# Side-chain replacements in a nanobody against a tyrosine recombinase

The target was a tyrosine recombinase from Enterobacterales, possibly a single domain of it: MPNRRYLTESEVHRLLVAAKQGRNPERDCCLIWMCYIHGCRVSEISHWRLSDVDFASECIYIHRLKNGFSTIHPLYPIEKEVLFSWIAKRSSYKNAESDWVFLSRNGNRISRQVMTPTY

The starting binder was this nanobody (VHH), numbered sequentially along the chain: QVQLVESGGGLVQAGGSLRLSCAASGSISNFLVMGWYRQAPGKQRELVAVITSIGKTNYADSVEGRSTISSDNAKNTVYLQLSSLKPEDTAVYYCNAIRDYRYYDGGERRYWGQGTQVTVSS

Here is the predicted structure of the unmutated complex.
Amino acid sequence: MPNRRYLTESEVHRLLVAAKQGRNPERDCCLIWMCYIHGCRVSEISHWRLSDVDFASECIYIHRLKNGFSTIHPLYPIEKEVLFSWIAKRSSYKNAESDWVFLSRNGNRISRQVMTPTY
Amino acid sequence: QVQLVESGGGLVQAGGSLRLSCAASGSISNFLVMGWYRQAPGKQRELVAVITSIGKTNYADSVEGRSTISSDNAKNTVYLQLSSLKPEDTAVYYCNAIRDYRYYDGGERRYWGQGTQVTVSS
């Protein structure tokens, strides 16, 4: 099914607890936070590129898949923390030279399967 | 364009220590992440350690506990301290950096140094 409404705070907490115990805690925690903060679907976030992150200006360019609009979003402190923790860990994944922010362990751009199971 | 120049490699006895340096020709604050990879003969290049612009680090399992990566923005230099060296640490060590998007001019996003040889004798 297409994704439904935005995540609630309770859903985010539960997902973060599960992610911290999973195989890819830094990646999955970052993904969950970004979905929550930006109201984005995984399919949108899976297309984020490292080249869209501007640390010096503390912002990220967010591209929407369906209509091509781009927005500039400031990075809140929690976003900086989880994003850069993931970026550091990401360097140990296959194909870390890729510009995709989120990688599978096989070095591919992540897919919607990362959020399984979800409610 | 940014140049990355490694130094500090050489021959060292097992159990010894080395500090590798990577000097950048421009400001290292312009990079999202910098770090070190290594390649032994006949093997694929592998991550050793990285440091992000805000100080988050990641280490390969093979060097965790016996390596430290750090940066000095004033000197535009990233350091890798290796200790308790083993013969299997013998490799060419390469500095690597990924440019912050603001400083991307349509050229390279990832930069490599030319490498510095580390040889660990028994």

All structures and binding outcomes described here were computed predictions, not measurements.

## 1. T52F and S53Y

The first variant combined T52F and S53Y in CDR2 and was predicted to be severely damaging. Binder Thr52 had rested against target Phe84, Ile87 and Ala88, while binder Ser53 only grazed target Phe55 and Phe84. With both aromatic rings present, the nanobody could not be placed reliably. Crowding against the target helix was a plausible cause, though neither replacement could be blamed alone. The starting design remained the baseline.

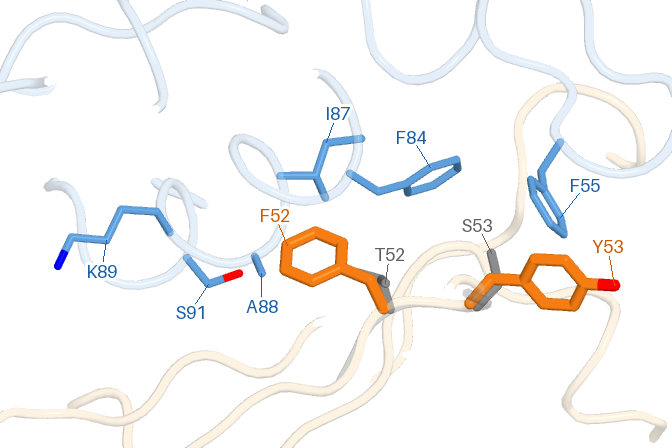
T52F and S53Y laid onto the earlier pose, with old side chains in gray, new ones in orange, and target residues including Phe55, Phe84, Ile87 and Ala88 in blue. These views use one predicted model apiece and draw its polar contacts as dashes; the text counts only contacts that most of the models share.

## 2. S53I

With S53I, computed binding went up. Where serine had hardly reached the target, binder Ile53 packed against target Phe84, suggesting that a branched hydrocarbon suited this aromatic surface better than a small hydroxyl group. Farther away, binder Ile98 gained contact with target Ala96, and binder Arg102 with target Val53. S53I was carried forward.

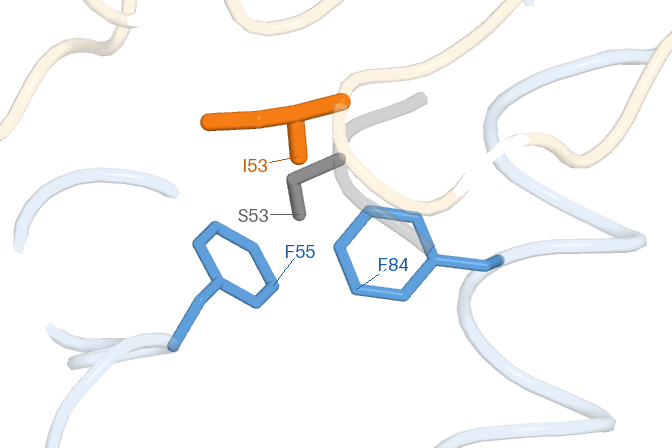
S53I beside target Phe55 and Phe84.

## 3. I98R and R109I

The CDR3 pair I98R and R109I was superior to the baseline by the score. Binder Ile98 had simply leaned on target Ala96, whereas arginine hydrogen-bonded to the backbone of target Ala96, Glu97 and Ser98. Binder Arg109 had only brushed target Glu97, and isoleucine there found no lasting contact.

Arginine's guanidinium group is well suited to a loop's exposed carbonyls. Those bonds may have outweighed both the nearby positive charge of target Arg90 and contacts lost by binder Tyr37, Thr52 and Tyr101, although the replacements were not tested separately. Both entered the baseline.

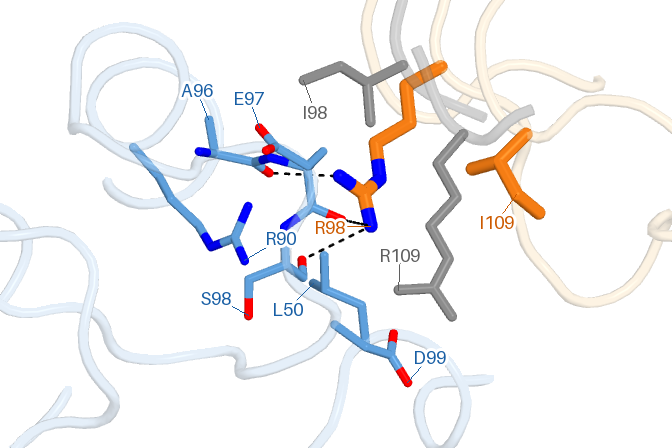
I98R and R109I with target Leu50, Arg90 and the loop from Ala96 to Asp99.

## 4. R98I and Y101F

Combining the reversal R98I with Y101F was expected to give a weaker binder. Binder position 98 gave up its backbone hydrogen bonds and again merely touched target Ala96. Binder Tyr101 had contacted target Ser51, and phenylalanine extended that footprint to target Leu50, Glu97, Ser98 and Asp99. The broader packing apparently did not repay the lost polar bonds, and the baseline was kept.

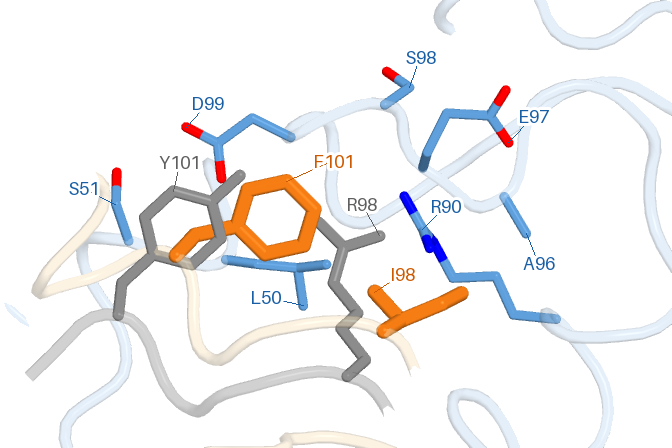
R98I and Y101F near target Leu50, Ser51 and Ala96 through Asp99.

## 5. T52S and I54F

Computed binding fell sharply with T52S and I54F. In the baseline, binder Thr52 and Ile54 both lay against target Phe84, and the threonine also met target Ala88. The variant yielded no trustworthy arrangement of the complex, so its contacts could not explain the result. Shrinking one side chain while enlarging another may have spoiled the fit of CDR2. Neither was retained.

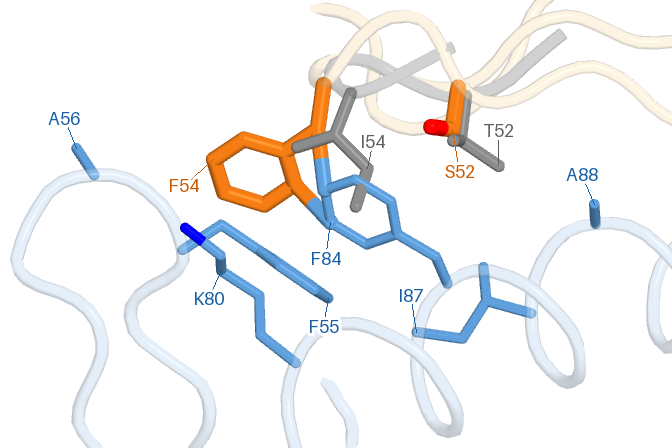
T52S and I54F with target Phe55, Lys80, Phe84, Ile87 and Ala88.

## 6. I54Q

The single replacement I54Q was predicted to be damaging. Binder Gln54 still touched target Phe84, as isoleucine had, but a polar amide was probably a poorer partner for that ring. Elsewhere, binder Leu32 lost target Phe84, while binder Thr52 gained target Ile87. The baseline kept Ile54.

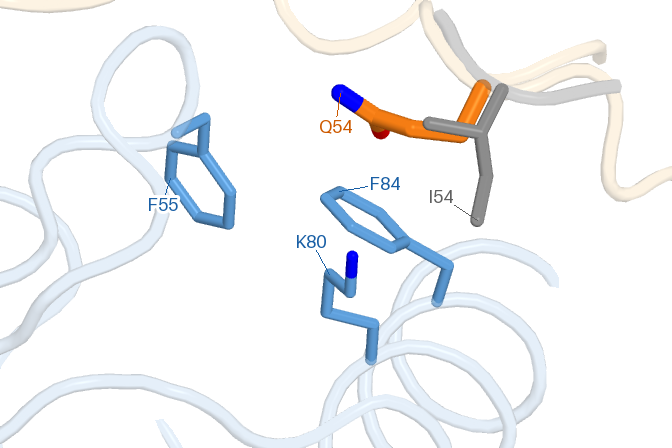
I54Q beside target Phe55, Lys80 and Phe84.

## 7. K56E and R98E

A variant with two charge reversals, K56E and R98E, was far inferior by the score. Binder Lys56 had formed a salt bridge with target Glu81; glutamate lost it while staying against target Phe84 and Ser85. Binder Glu98 lost arginine's hydrogen bonds to the target loop and scarcely reached target Leu50.

A carboxylate cannot donate hydrogen bonds to carbonyls, and both target regions carried acidic residues, so either replacement could have contributed. Both were discarded.

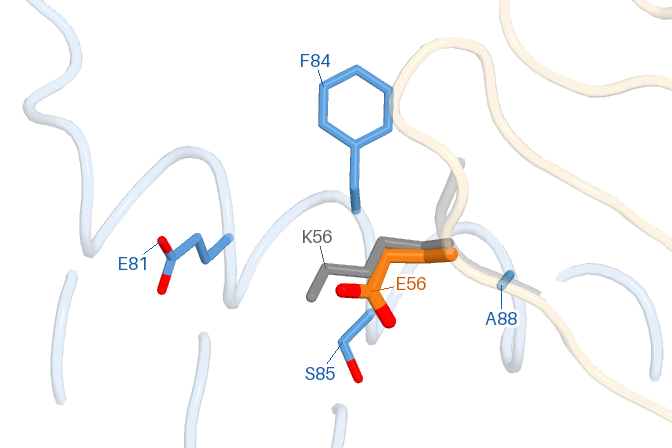
K56E with target Glu81, Phe84, Ser85 and Ala88.

## 8. R98M and R110H

When R98M was paired with R110H, computed binding went down. Binder Met98 settled against target Leu50 but lacked arginine's bonds to the loop backbone. Binder His110 preserved the old contact with target Glu97 and added a hydrogen bond to its backbone, while binder Tyr101 gained one to target Asp99. These additions seemed insufficient to replace binder Arg98, though histidine's own effect was not isolated. The baseline stood.

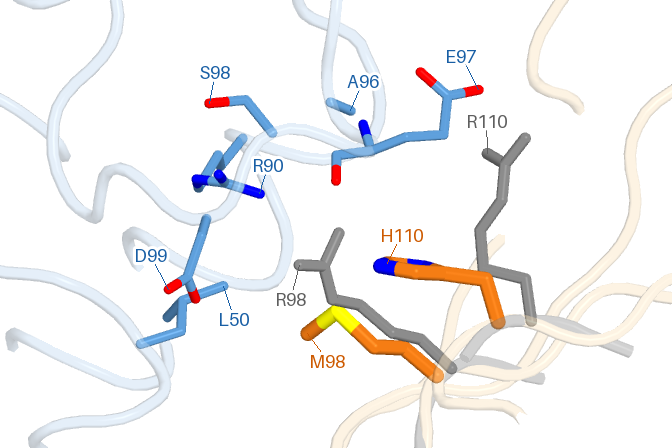
R98M and R110H near target Leu50, Arg90 and Ala96 through Asp99.

## 9. T52R and I53L

The variant carrying T52R and I53L was expected to be a much weaker binder. Binder Thr52 had fitted against target Phe84 and Ala88, with binder Ile53 on the same phenylalanine, but no dependable binding geometry emerged after the change. As in the first variant, a large residue at binder position 52 accompanied the collapse. This suggested limited room there, although position 53 had changed both times. The pair was dropped.

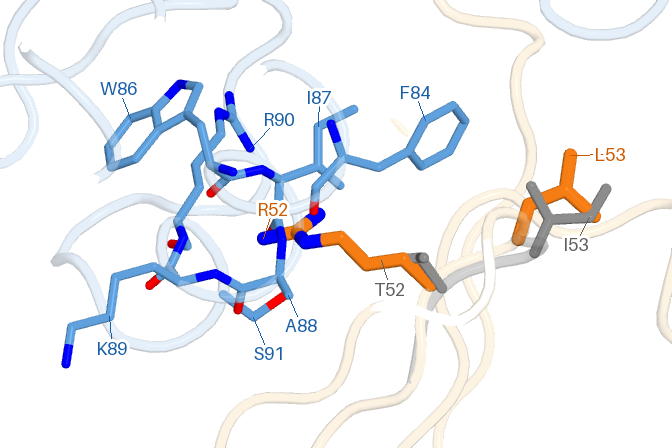
T52R and I53L laid onto the earlier pose, with target Phe84 and Trp86 through Ser91.

## 10. R99P and R110Y

Together, R99P and R110Y were predicted to be highly advantageous. Neither arginine nor proline at binder position 99 held a steady target contact, and binder Tyr110 lay against target Glu97 as arginine had. Elsewhere, binder Val33 gained target Ile87 and binder Ile53 gained target Phe55. Binder Leu32 exchanged target Leu50, Phe55 and Ile87 for target Val53.

Contacts at the replaced positions did not explain so large a gain. Proline restricts backbone motion and might have steadied a useful CDR3 shape, but the credit belonged to the pair. Both joined the baseline.

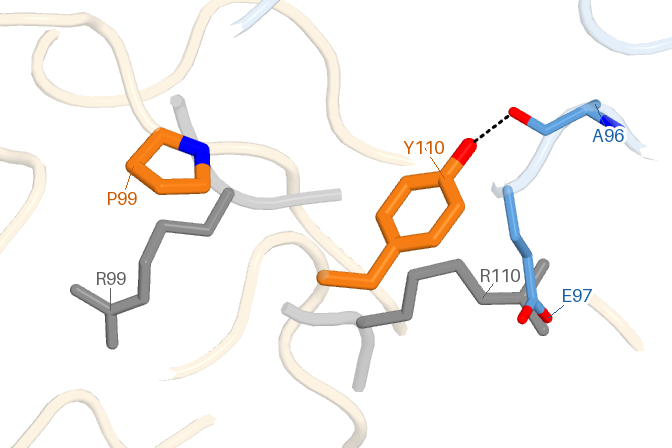
R99P and R110Y with target Ala96 and Glu97.

## 11. V33L and Y110K

V33L with Y110K was predicted to be tolerated, leaving computed binding about level. In CDR1, binder Leu33 met target Ile87 just as valine had. Binder Lys110 stayed against target Glu97 and added a salt bridge and a hydrogen bond to its backbone. Such bonds compete with water, which may explain why they brought no evident benefit. The baseline did not change.

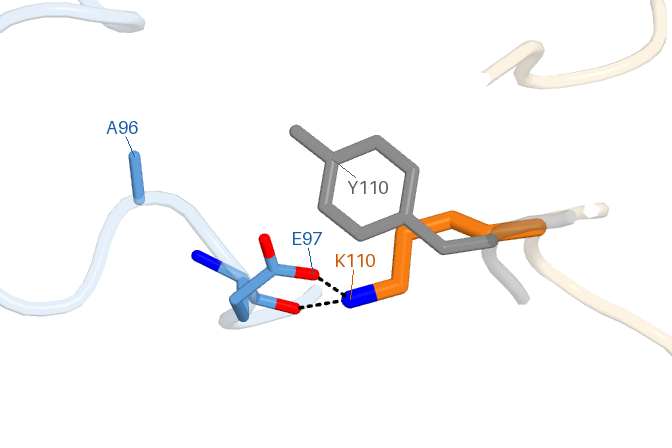
Y110K beside target Ala96 and Glu97.

## 12. I53M

I53M was inferior by the score. Binder Ile53 had spanned target Phe55 and Phe84, whereas methionine retained only the former. Binder Arg102 also lost its hydrogen bond to target Ser57, although binder Leu32 gained some packing. Hydrophobicity alone appeared insufficient: the branched, less flexible isoleucine probably fitted the two rings better, and it was kept.

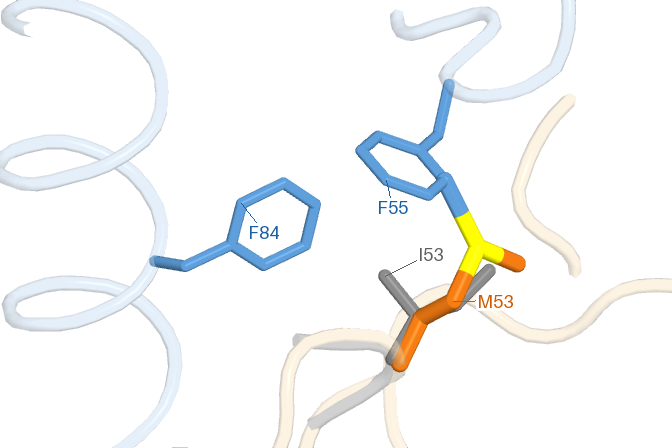
I53M with target Phe55 and Phe84.

## 13. Y101K

Computed binding was essentially unchanged by Y101K. In this baseline, binder Tyr101 lay against target Asp52, Asp54 and Tyr61, and its backbone hydrogen-bonded to that of target Val53. Lysine preserved all of this and added a salt bridge to target Asp52. The shared packing and backbone bond seemed to matter more than the choice between ring and charge. The baseline retained tyrosine.

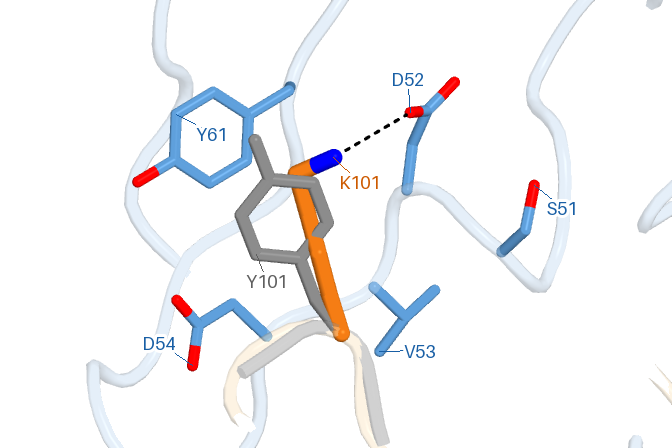
Y101K near target Asp52, Val53, Asp54 and Tyr61.

## 14. N58V and Y110K

The combination of N58V and Y110K was comparable to the baseline by the score. Binder Asn58 had hydrogen-bonded to target Ser91, Ser92 and the backbone of Ala88; valine kept only the packing against target Ala88 and Lys89. Binder Lys110 again formed a salt bridge with target Glu97. Either the asparagine's bonds were worth little overall or the two replacements offset each other. Neither was adopted.

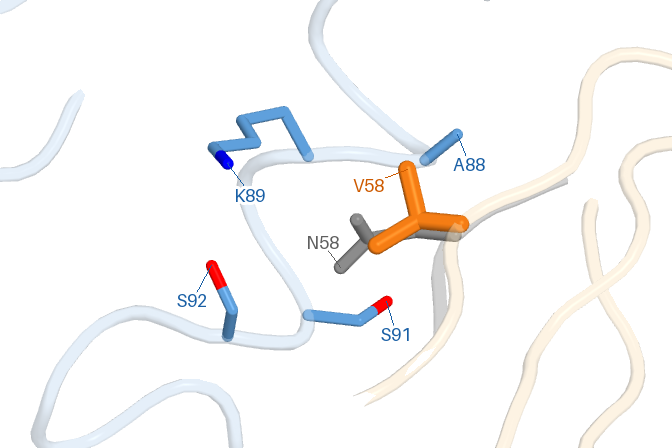
N58V with target Ala88, Lys89, Ser91 and Ser92.

## 15. L32F and I54L

A weaker binder was expected from L32F with I54L. Binder Phe32 added target Leu50 and Phe55 to leucine's contacts with target Val53 and Phe84. Binder Leu54 kept target Phe55 and Phe84 and also reached target Lys80.

Meanwhile, binder Arg98 lost its bond to target Ala96, binder Asp100 its packing on target Asp54, and binder Arg102 its bond to target Ser57. Extra local packing may therefore have come at the expense of CDR3. The baseline was left as it was.

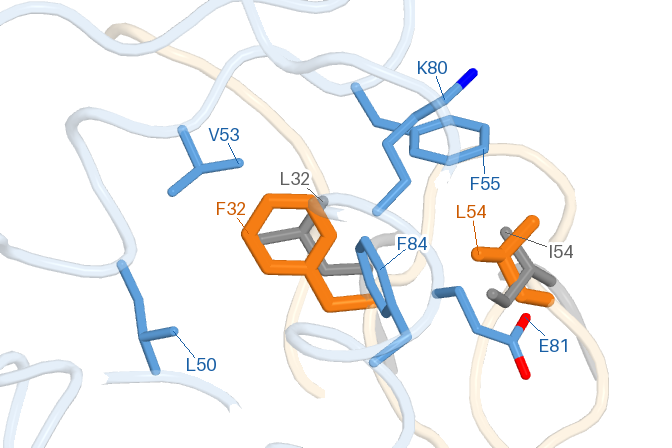
L32F and I54L among target Leu50, Val53, Phe55, Lys80 and Phe84.

## 16. T52S

On its own, T52S was predicted to be damaging. Binder Ser52 held on to target Phe84 but lost threonine's contact with target Ala88, and hydrogen bonds from binder Tyr37 and Asn58 shifted. Serine lacks only a methyl group relative to threonine, so that group probably filled a small space against the helix. The decline was milder than with T52S and I54F together, implying that I54F had added to the earlier loss. Threonine stayed.

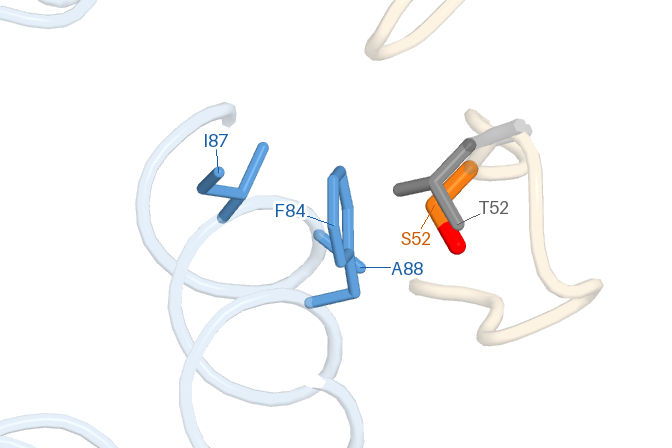
T52S beside target Phe84, Ile87 and Ala88.

## The final design

The best design overall came from variant 10 and carried S53I, I98R, R99P, R109I and R110Y. It was expected to be a much stronger binder than the starting nanobody, and its interface was modelled with confidence.

Its sequence was: QVQLVESGGGLVQAGGSLRLSCAASGSISNFLVMGWYRQAPGKQRELVAVITIIGKTNYADSVEGRSTISSDNAKNTVYLQLSSLKPEDTAVYYCNARPDYRYYDGGEIYYWGQGTQVTVSS

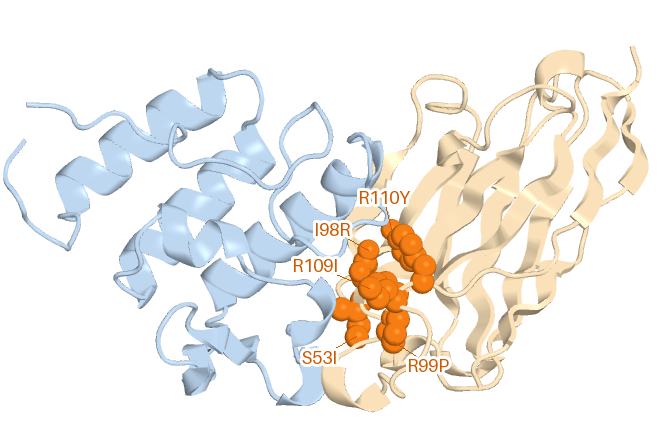
The whole final complex, with the target in pale blue, the binder in pale orange and side chains that differ from the start as orange spheres.

## What this target wanted from a binder

The predictions favored a closely fitted CDR2 over target Phe55, Phe84 and Ala88, with compact threonine at binder position 52 and branched, hydrophobic isoleucine at 53 and 54. They also favored designs with binder Lys56 facing target Glu81 and binder Arg98 bonding to the backbone of target Ala96 through Ser98. In the final model, that arginine also formed a salt bridge with target Asp99. Binder Pro99 and Tyr110 were favored together, and the evidence for positions 56 and 98 likewise came only from paired replacements.

Other binder positions appeared more permissive. Position 101 accepted tyrosine or lysine against the target's acidic Asp52 and Asp54, and Lys110 was tolerated alongside either Leu33 or Val58.

The predictions disfavored trimming binder Thr52 to serine, placing methionine at 53 or glutamine at 54, and combining Phe32 with Leu54. They also went against every variant that removed Arg98, and strongly against those with bulky residues at 52 or acidic ones at both 56 and 98. Added contacts alone did not ensure higher computed binding; the favored designs preserved both the CDR2 fit and the CDR3 hydrogen bonds.